# Design review: a nanobody against an AbiEi family antitoxin

The target was a type IV toxin-antitoxin system AbiEi family antitoxin domain-containing protein from Micrococcaceae: MKVDTALALVDHRWPRQVVASTSDLAAAGLDSRVLTAAVQSGAVFRLRRGAYVRSSYWNTLTPCTAM

The starting binder was a 126-residue nanobody: QVQLVESGGGLVQAGGSLRLSCAVSGRTDSRSLFGWFRQAPGKEREFVATISWRGGLRLYADSVKGRFTISRDTAKNMVFLQMNSLKIEDTALYYCAVTLDPTGKTIAEVSTWDYWGQGTQVTVSS

Predicted structure:
């Protein structure tokens, strides 16, 4: 799977959870091929087996600085 | 090369608090994550918490969530772990660690982390 396609799917379909399980992501249409590409590109971090987080999640929910 | 030196460990009663410090020297990267791991006698080193050096990412092991807070002071090159509501099972040698590039790796795995401190002992008594 092309990396750009996987990143677009992650941007479009990531569920509301900060840390999402493999089953949460599968239900959102983000299967293992998408997740592997996203992890290898650095757009998603694997926290532990079966748990993932977007590398940009913090900037989306809570901006780091007003200054 | 990065050097990490932990301090702040000690003996504390259950329910008490401690603050661990990690002094960072050497080259880091904007993509770096810093983390705390711990190892109790006879157990494997386990993930506790991580913080991004330049971003706002903070993640915790489930066993410490709500009790421990990771923070950093980039101006002083310091990483901290505030440990509240300590339990006997928190007794362990606590290590500071850094991964310069977490891309493609699993954050909770020991092999992900490139540099480690020597550890600081935390002992929680009843």
């Amino acid at each position: 799977m092309k990396v750009d396609t996987a990143l677009a799917l992650v941007d479009h379909r990531w569920p509301r959870q900060v840390v999402a399980s493999t089953s949460d992501l599968a239900a959102a249409g983000l299967d293992s091929r998408v997740l592997t590409a996203a992890v290898q590109s650095g757009a998603v971090f694997r926290l532990r087996r079966g748990a993932y987080v977007r590398s940009s999640y913090w900037n989306t929910l809570t901006p780091c600085t007003a200054m | 090369q990065v050097q990490l030196v932990e301090s702040g460990g000690g003996l504390v009663q259950a329910g008490g608090s401690l603050r661990l410090s990690c002094a960072v020297s050497g080259r880091t990267d904007s993509r770096s994550l810093f983390g705390w791991f711990r190892q109790a006698p006879g157990k494997e080193r386990e993930f506790v918490a991580t913080i991004s050096w330049r971003g706002g990412l903070r993640l915790y092991a489930d066993s410490v969530k709500g009790r421990f807070t990771i923070s950093r002071d980039t101006a002083k090159n310091m990483v901290f772990l505030q440990m509240n509501s300590l339990k006997i099972e928190d007794t362990a040698l606590y290590y500071c660690a850094v991964t310069l590039d977490p891309t493609g790796k699993t954050i909770a795995e020991v092999s992900t982390w490139d540099y480690w401190g020597q550890g600081t002992q935390v002992t929680v008594s009843s």

The site centred on a target strand running from Phe45 to Arg48. The binder's third binding loop, CDR3, lay along it, with Ile107 and Ala108 making backbone hydrogen bonds to target Arg46 and Leu47, and Gly104 making another to target Val39. From the binder's framework, Phe47 and Leu59 rested on target Leu47, while Asp62 formed a salt bridge with target Arg48.

All structures and binding outcomes here were computed, not measured. Numbering is sequential along each chain and follows no antibody scheme. Each step mutated the incumbent, the best binder up to that point.

## Step 1: Pro102→Tyr, Thr106→Glu, Ala108→Ser

In CDR3, Pro102 touched target Phe45, Thr106 lay against target Arg46 and Arg48, and Ala108 met target Leu47 and Arg48. The predicted effect on affinity was strongly detrimental. No reliable pose emerged, so the loss could not be traced to one mutation. Offering glutamate to two arginines was evidently not enough.

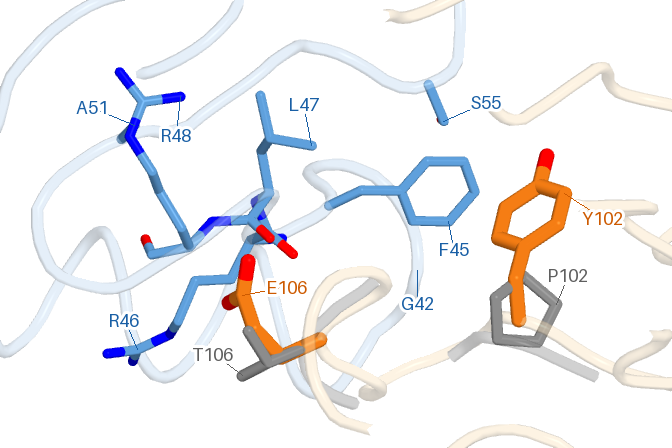
Thr106→Glu and Pro102→Tyr are overlaid on the earlier pose near target Phe45, Arg46 and Arg48, with old side chains gray, new ones orange and target residues blue. Here and below, any dashes link polar atoms that lie close in one sampled model; a bond that most other predictions lack is treated as absent in the text.

## Step 2: Thr103→Ile

Thr103 in CDR3 rested on target Gly42. My read on isoleucine here was a probable loss in predicted affinity. The swap replaced a hydroxyl with hydrocarbon, but without a dependable pose the contacts could not explain the result.

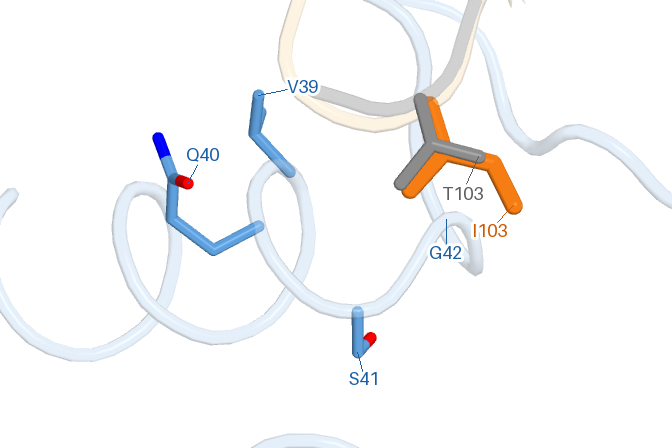
Thr103→Ile is overlaid on the earlier pose beside target Val39 through Gly42.

## Step 3: Arg58→Thr

Arg58 in CDR2 had no consistent target contact. In silico, threonine lowered affinity for the target. The variant's placement was uncertain, and any effect through loop shape or charge remained a guess.

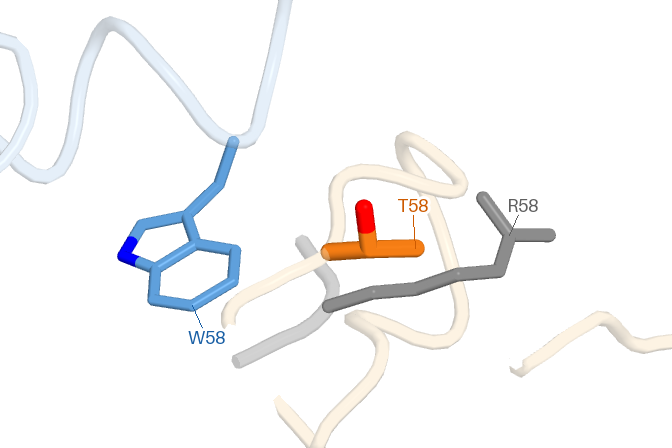
Arg58→Thr is shown with target Trp58.

## Step 4: Gly55→Ile, Gly56→Ile, Leu57→Met

In CDR2, Gly55 had no lasting contact, Gly56 grazed target Trp58, and Leu57 leaned on target Phe45. With these mutations in place, predicted binding was weaker than the incumbent's. The pose was unresolved. Branched residues may have denied the loop backbone angles that its glycines allowed.

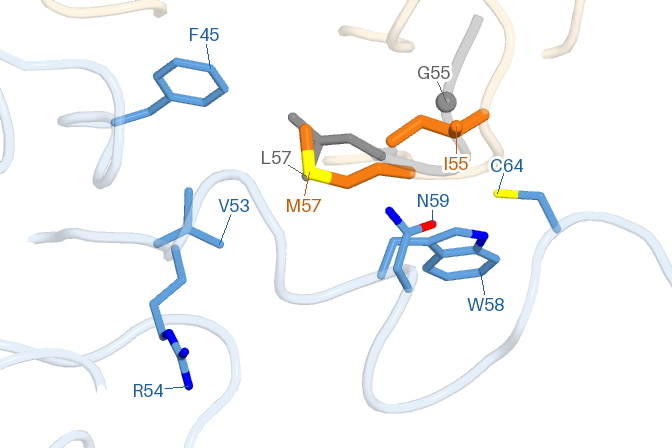
Leu57→Met and Gly55→Ile are overlaid on the earlier pose near target Phe45 and Trp58.

## Step 5: Ala108→Phe

Ala108 in CDR3 hydrogen-bonded to the backbone of target Leu47 and touched target Arg48. The variant's predicted affinity rose above the incumbent's, and Phe108 was carried forward.

Phenylalanine kept the backbone bond and lay against both target residues, probably covering hydrophobic surface that a methyl group could not reach. The binder shifted, giving up its Phe47 contact with target Leu47 and its Asp62 salt bridge.

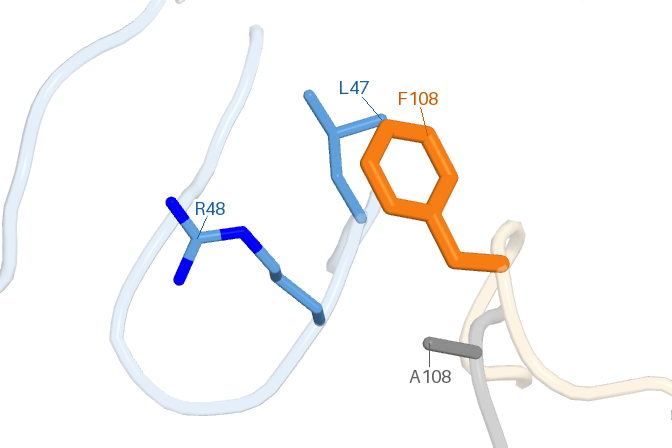
Ala108→Phe is shown with target Leu47 and Arg48.

## Step 6: Gly55→Asp, Leu57→Phe, Ile107→Val

In CDR2, Gly55 now skimmed target Trp58, Asn59 and Leu61, and Leu57 met target Tyr57 and Trp58. Ile107 in CDR3 sat against target Phe45 and Leu47. I'd call this set a heavy loser for predicted binding. No trustworthy pose remained. Valine may have underfilled its hydrophobic patch, though either CDR2 mutation could have been responsible.

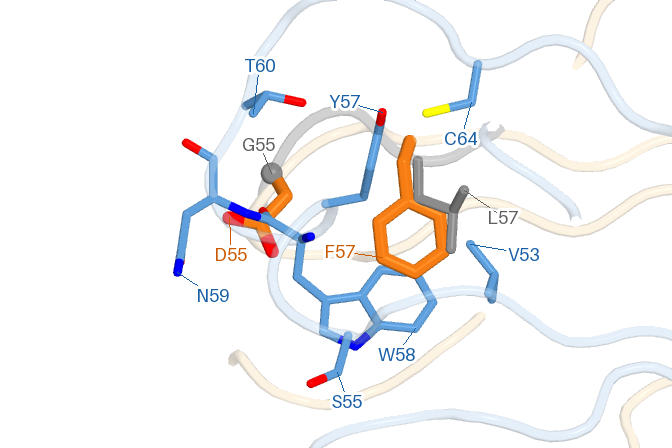
Leu57→Phe and Gly55→Asp are overlaid on the earlier pose near target Tyr57, Trp58 and Asn59.

## Step 7: Pro102→Leu, Thr103→Gln, Phe108→Asp

In CDR3, Pro102 touched target Phe45, Thr103 target Gly42, and Phe108 target Leu47 and Arg48. The computed effect on affinity was detrimental.

The binder adopted a different pose, in which Leu102 reached target Phe45 and Trp58 and Gln103 had no stable partner. Asp108 touched target Arg48 without forming a salt bridge. Losing both the packing and the backbone bond to target Leu47 plausibly contributed.

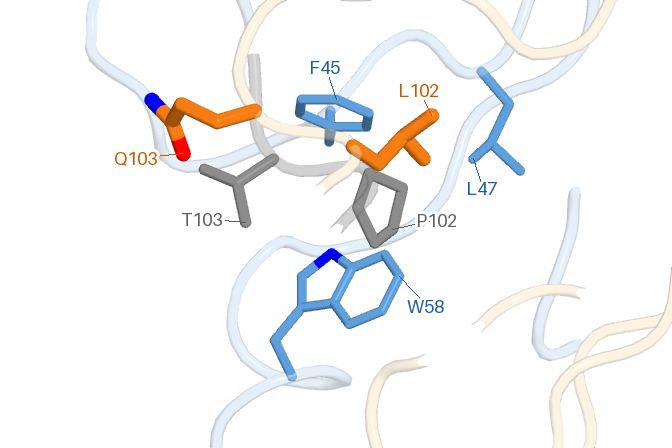
Pro102→Leu and Thr103→Gln are shown near target Phe45, Leu47 and Trp58, with the old binder overlaid on the new pose.

## Step 8: Phe108→Glu

Phe108 in CDR3 covered target Leu47 and Arg48. My read on glutamate was a large loss in predicted affinity. The variant could not be placed reliably. Despite the neighbouring arginine, this position seemed to reward nonpolar packing over an opposite charge.

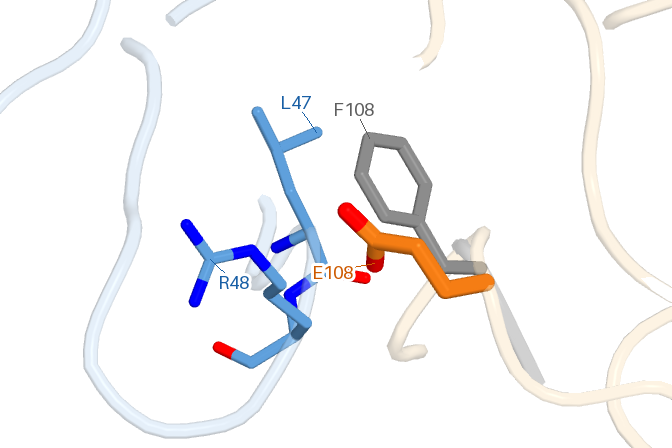
Phe108→Glu is overlaid on the earlier pose beside target Leu47 and Arg48.

## Step 9: Ser52→Arg, Ile107→Asp, Phe108→Ile

Ser52 in CDR2 touched target Trp58, while Ile107 and Phe108 in CDR3 gripped the target strand. In silico, these mutations lowered affinity sharply. No credible pose was found. Burying aspartate against target Phe45 and Leu47 would be costly, but that mutation was not tested alone.

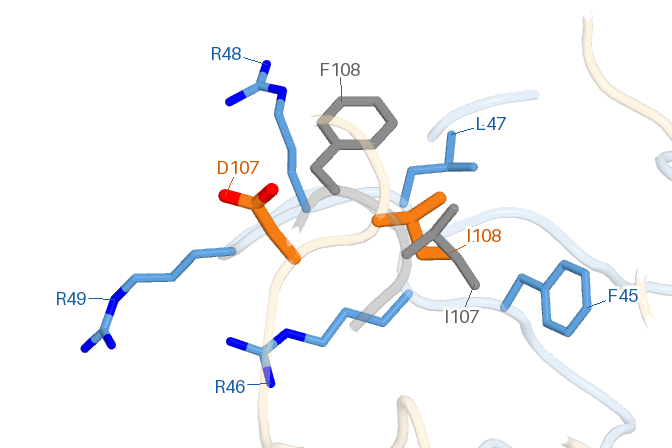
Phe108→Ile and Ile107→Asp are shown with target Phe45 through Arg49.

## Step 10: Gly55→Asp

Gly55 in CDR2 lightly brushed target Trp58, Asn59 and Leu61. With aspartate in place, predicted binding was far weaker than the incumbent's. The pose was uncertain, but the loop may have needed glycine's flexibility or lacked room for a side chain. This mutation alone could have accounted for the loss in step 6.

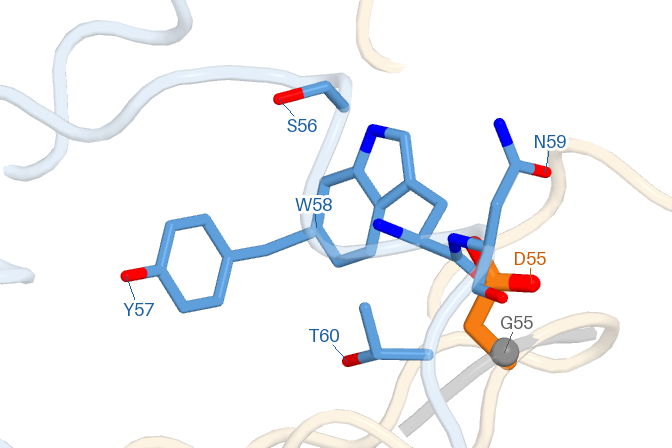
Gly55→Asp is overlaid on the earlier pose near target Ser56 through Thr60.

## Step 11: Ser52→Thr, Gly55→Tyr, Phe108→Asn

Ser52 and Gly55 in CDR2 bordered target Trp58, and Phe108 in CDR3 covered target Leu47 and Arg48. The variant's predicted affinity sank far below the incumbent's. It had no dependable pose. Losing the glycine and making position 108 polar were both plausible causes.

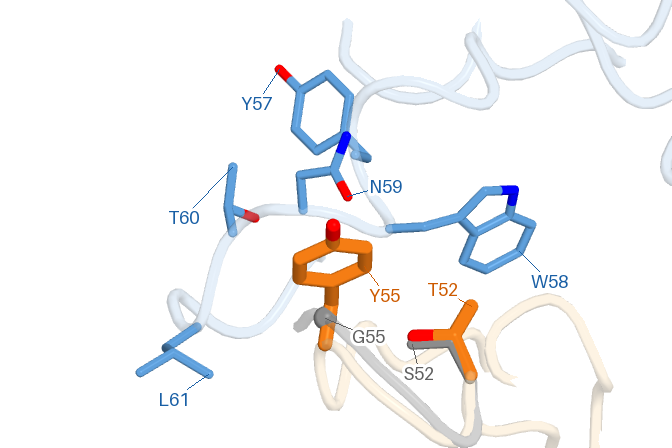
Gly55→Tyr and Ser52→Thr are overlaid on the earlier pose near target Tyr57 through Leu61.

## Step 12: Asp29→Ser, Ser52→Phe, Ile107→Leu

Asp29 in CDR1 had no regular contact, and Ser52 in CDR2 touched target Trp58. Ile107 in CDR3 met target Phe45 and Leu47 while bonding to the backbone of target Arg46. I'd call this set a winner for predicted binding, and all three mutations were carried forward.

Ser29 still had no steady partner, Phe52 lay against target Phe45, and Leu107 kept isoleucine's contacts. The pose shifted, loosening binder Thr103 from target Gly42. Aromatic packing or a better fit for leucine may have helped, but this step could not separate them.

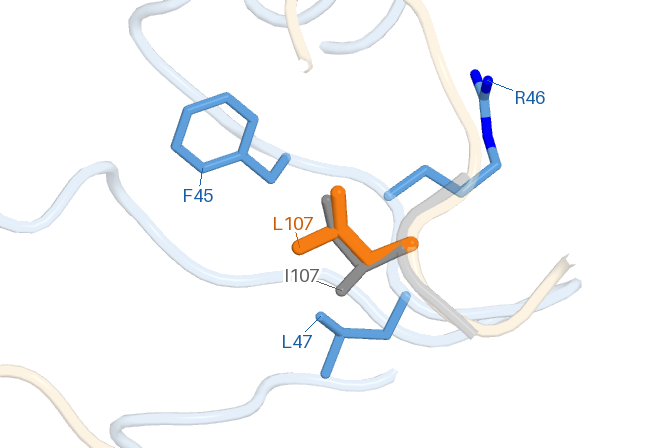
Ile107→Leu is shown with target Phe45, Arg46 and Leu47.

## Step 13: Thr103→Val, Leu107→Ile, Phe108→Ala

In CDR3, Thr103 only grazed target Val39 through Gly42 and Phe45, while Leu107 and Phe108 held the target strand. The expected effect on affinity was severely detrimental. No reliable pose emerged. Returning both strand-binding residues to their starting forms probably weakened the packing around target Leu47.

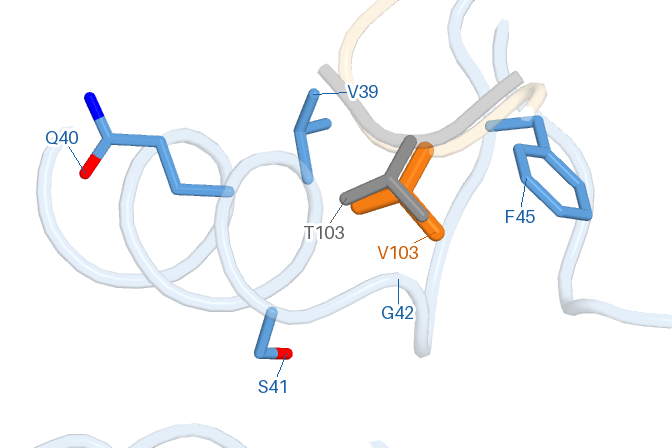
Thr103→Val is overlaid on the earlier pose near target Val39, Gly42 and Phe45.

## Step 14: Thr103→Val, Leu107→Ile, Trp113→Tyr

In CDR3, Thr103 skimmed the region around target Gly42, Leu107 met target Phe45 through Leu47, and Trp113 had no consistent contact. My read on the prediction was probably no real difference, and the incumbent stayed.

In a shifted pose, Val103 rested on target Gly42, Ile107 preserved the strand contacts, and Tyr113 found no steady partner. The contrast with step 13 pointed to Phe108→Ala as the main liability there, although Trp113→Tyr made the comparison imperfect.

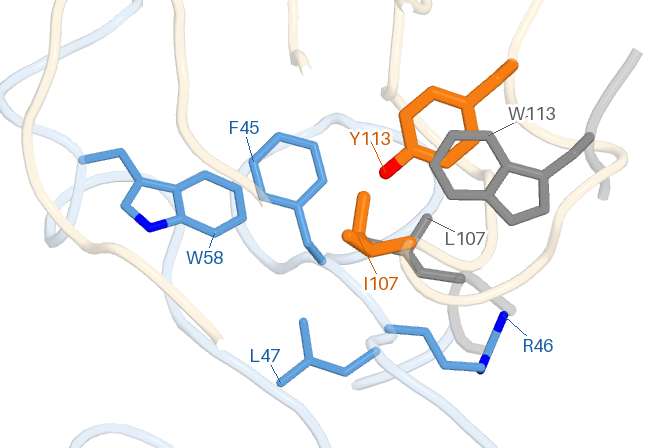
Leu107→Ile and Trp113→Tyr are shown with target Phe45, Arg46, Leu47 and Trp58.

## Step 15: Arg54→Val, Thr103→Ile, Lys105→Arg

Arg54 in CDR2 had no stable contact. In CDR3, Thr103 brushed the region around target Gly42, and Lys105 grazed target Arg46. In silico, these mutations raised affinity, and the variant became the incumbent.

Val54 made a backbone hydrogen bond with target Tyr57 and nestled against target Tyr57, Asn59 and Thr60. Ile103 touched target Gly42 and Trp58, while Arg105 remained peripheral. As the pose shifted, binder Ser30 and Arg31 gained hydrogen bonds to target Asn59 and Trp58, respectively. Binder Gly104 lost its bond to target Val39, and binder Thr106 left target Arg48.

The broader hold around target Trp58 probably outweighed those losses. Thr103→Ile had hurt in step 2, so either its setting now suited it or the other mutations compensated.

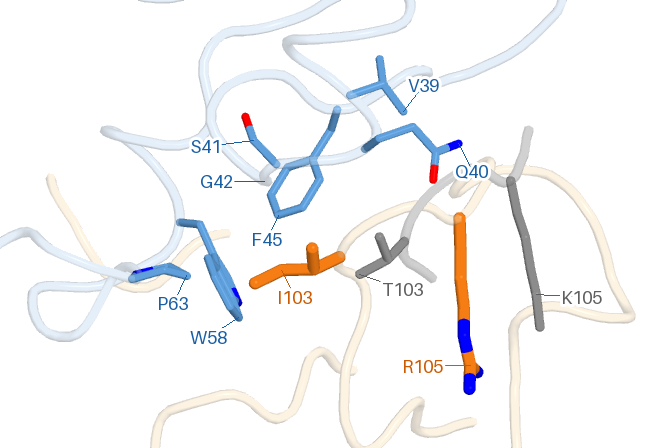
Thr103→Ile and Lys105→Arg are shown with target Gly42, Phe45 and Trp58.

## Step 16: Leu107→Tyr

Leu107 in CDR3 sat against target Phe45 and Leu47 and bonded to the backbone of target Arg46. With tyrosine in place, modelled binding was much weaker than the incumbent's. The pose was unresolved, but a rigid ring with a polar tip probably fitted this patch poorly.

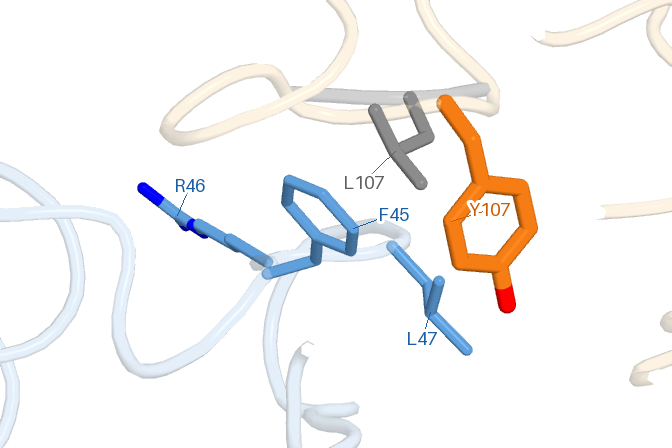
Leu107→Tyr is overlaid on the earlier pose beside target Phe45, Arg46 and Leu47.

## Step 17: Phe52→Leu, Trp53→Ile, Phe108→His

In CDR2, Phe52 contacted target Phe45, Val53, Tyr57 and Trp58, and Trp53 lay on target Trp58 and Asn59, with a backbone bond to the former. Phe108 in CDR3 covered target Leu47 and Arg48. The variant's predicted affinity fell far below the incumbent's. No trustworthy pose remained. Smaller or more polar side chains may have weakened both halves of the interface at once.

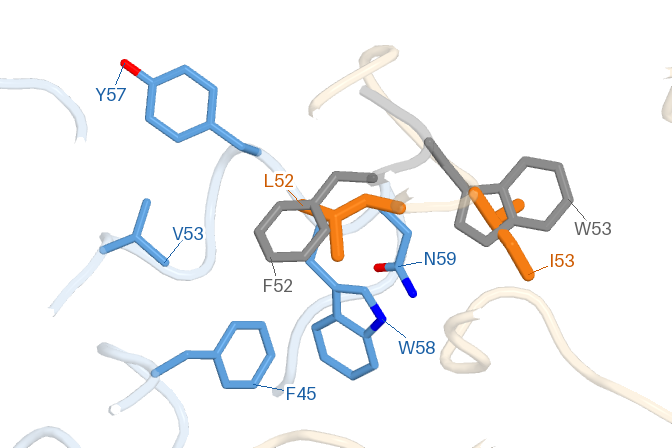
Phe52→Leu and Trp53→Ile are overlaid on the earlier pose near target Phe45, Tyr57 and Trp58.

## Step 18: Leu107→Ile

Leu107 in CDR3 held target Phe45 and Leu47 through its side chain and target Arg46 through its backbone. I'd call isoleucine a major loser for predicted binding.

Ile107 kept those contacts, but the binder shifted. Its Ser30 and Trp53 lost their hold on target Asn59, and Trp53 also lost its backbone bond to target Trp58. Branching closer to the backbone may have tilted the binder. Isoleucine had been tolerated in step 14, perhaps because that design did not yet depend on these distant contacts.

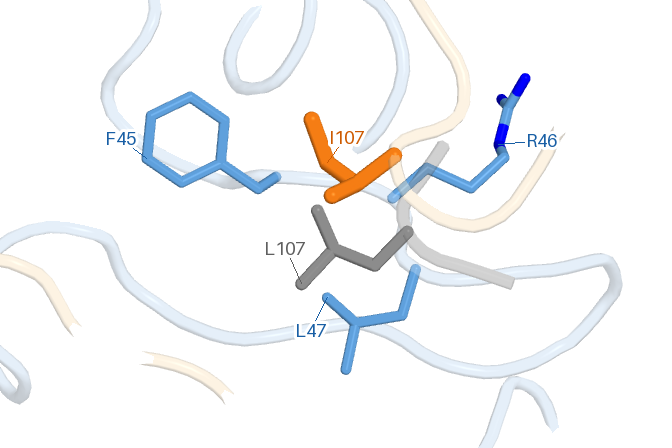
Leu107→Ile is shown with target Phe45, Arg46 and Leu47.

## The resulting design

The best design came from step 15 and carried Asp29→Ser, Ser52→Phe, Arg54→Val, Thr103→Ile, Lys105→Arg, Ile107→Leu and Ala108→Phe. Its predicted binding was far better than the starting binder's, with moderate confidence in the modelled interface.

Its sequence was: QVQLVESGGGLVQAGGSLRLSCAVSGRTSSRSLFGWFRQAPGKEREFVATIFWVGGLRLYADSVKGRFTISRDTAKNMVFLQMNSLKIEDTALYYCAVTLDPIGRTLFEVSTWDYWGQGTQVTVSS

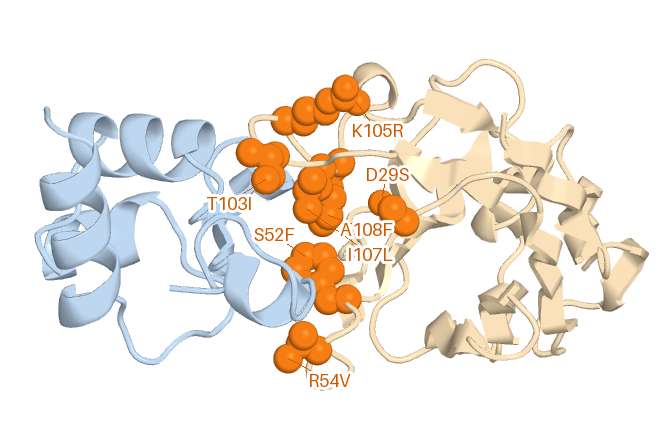
The final complex is shown with the target pale blue, the binder pale orange and the mutated side chains as orange spheres.

## What this target wants from a binder

The predictions favored a CDR3 that paired its backbone with target Arg46 and Leu47 and covered that strand with nonpolar side chains. Binder Leu107 and Phe108 had the firmest support, each backed by single mutations.

They also favored a second patch around target Tyr57, Trp58 and Asn59. There the binder offered aromatic Phe52 and Trp53, aliphatic Val54 and Ile103, and hydrogen bonds from CDR1 and CDR2. Support for these residues came from combined mutations, so their individual worth remained uncertain.

The predictions disfavored aspartate in place of binder Gly55, acidic residues at binder position 108, and tyrosine at binder position 107. Once both patches were engaged, even isoleucine at 107 was a substitution to avoid.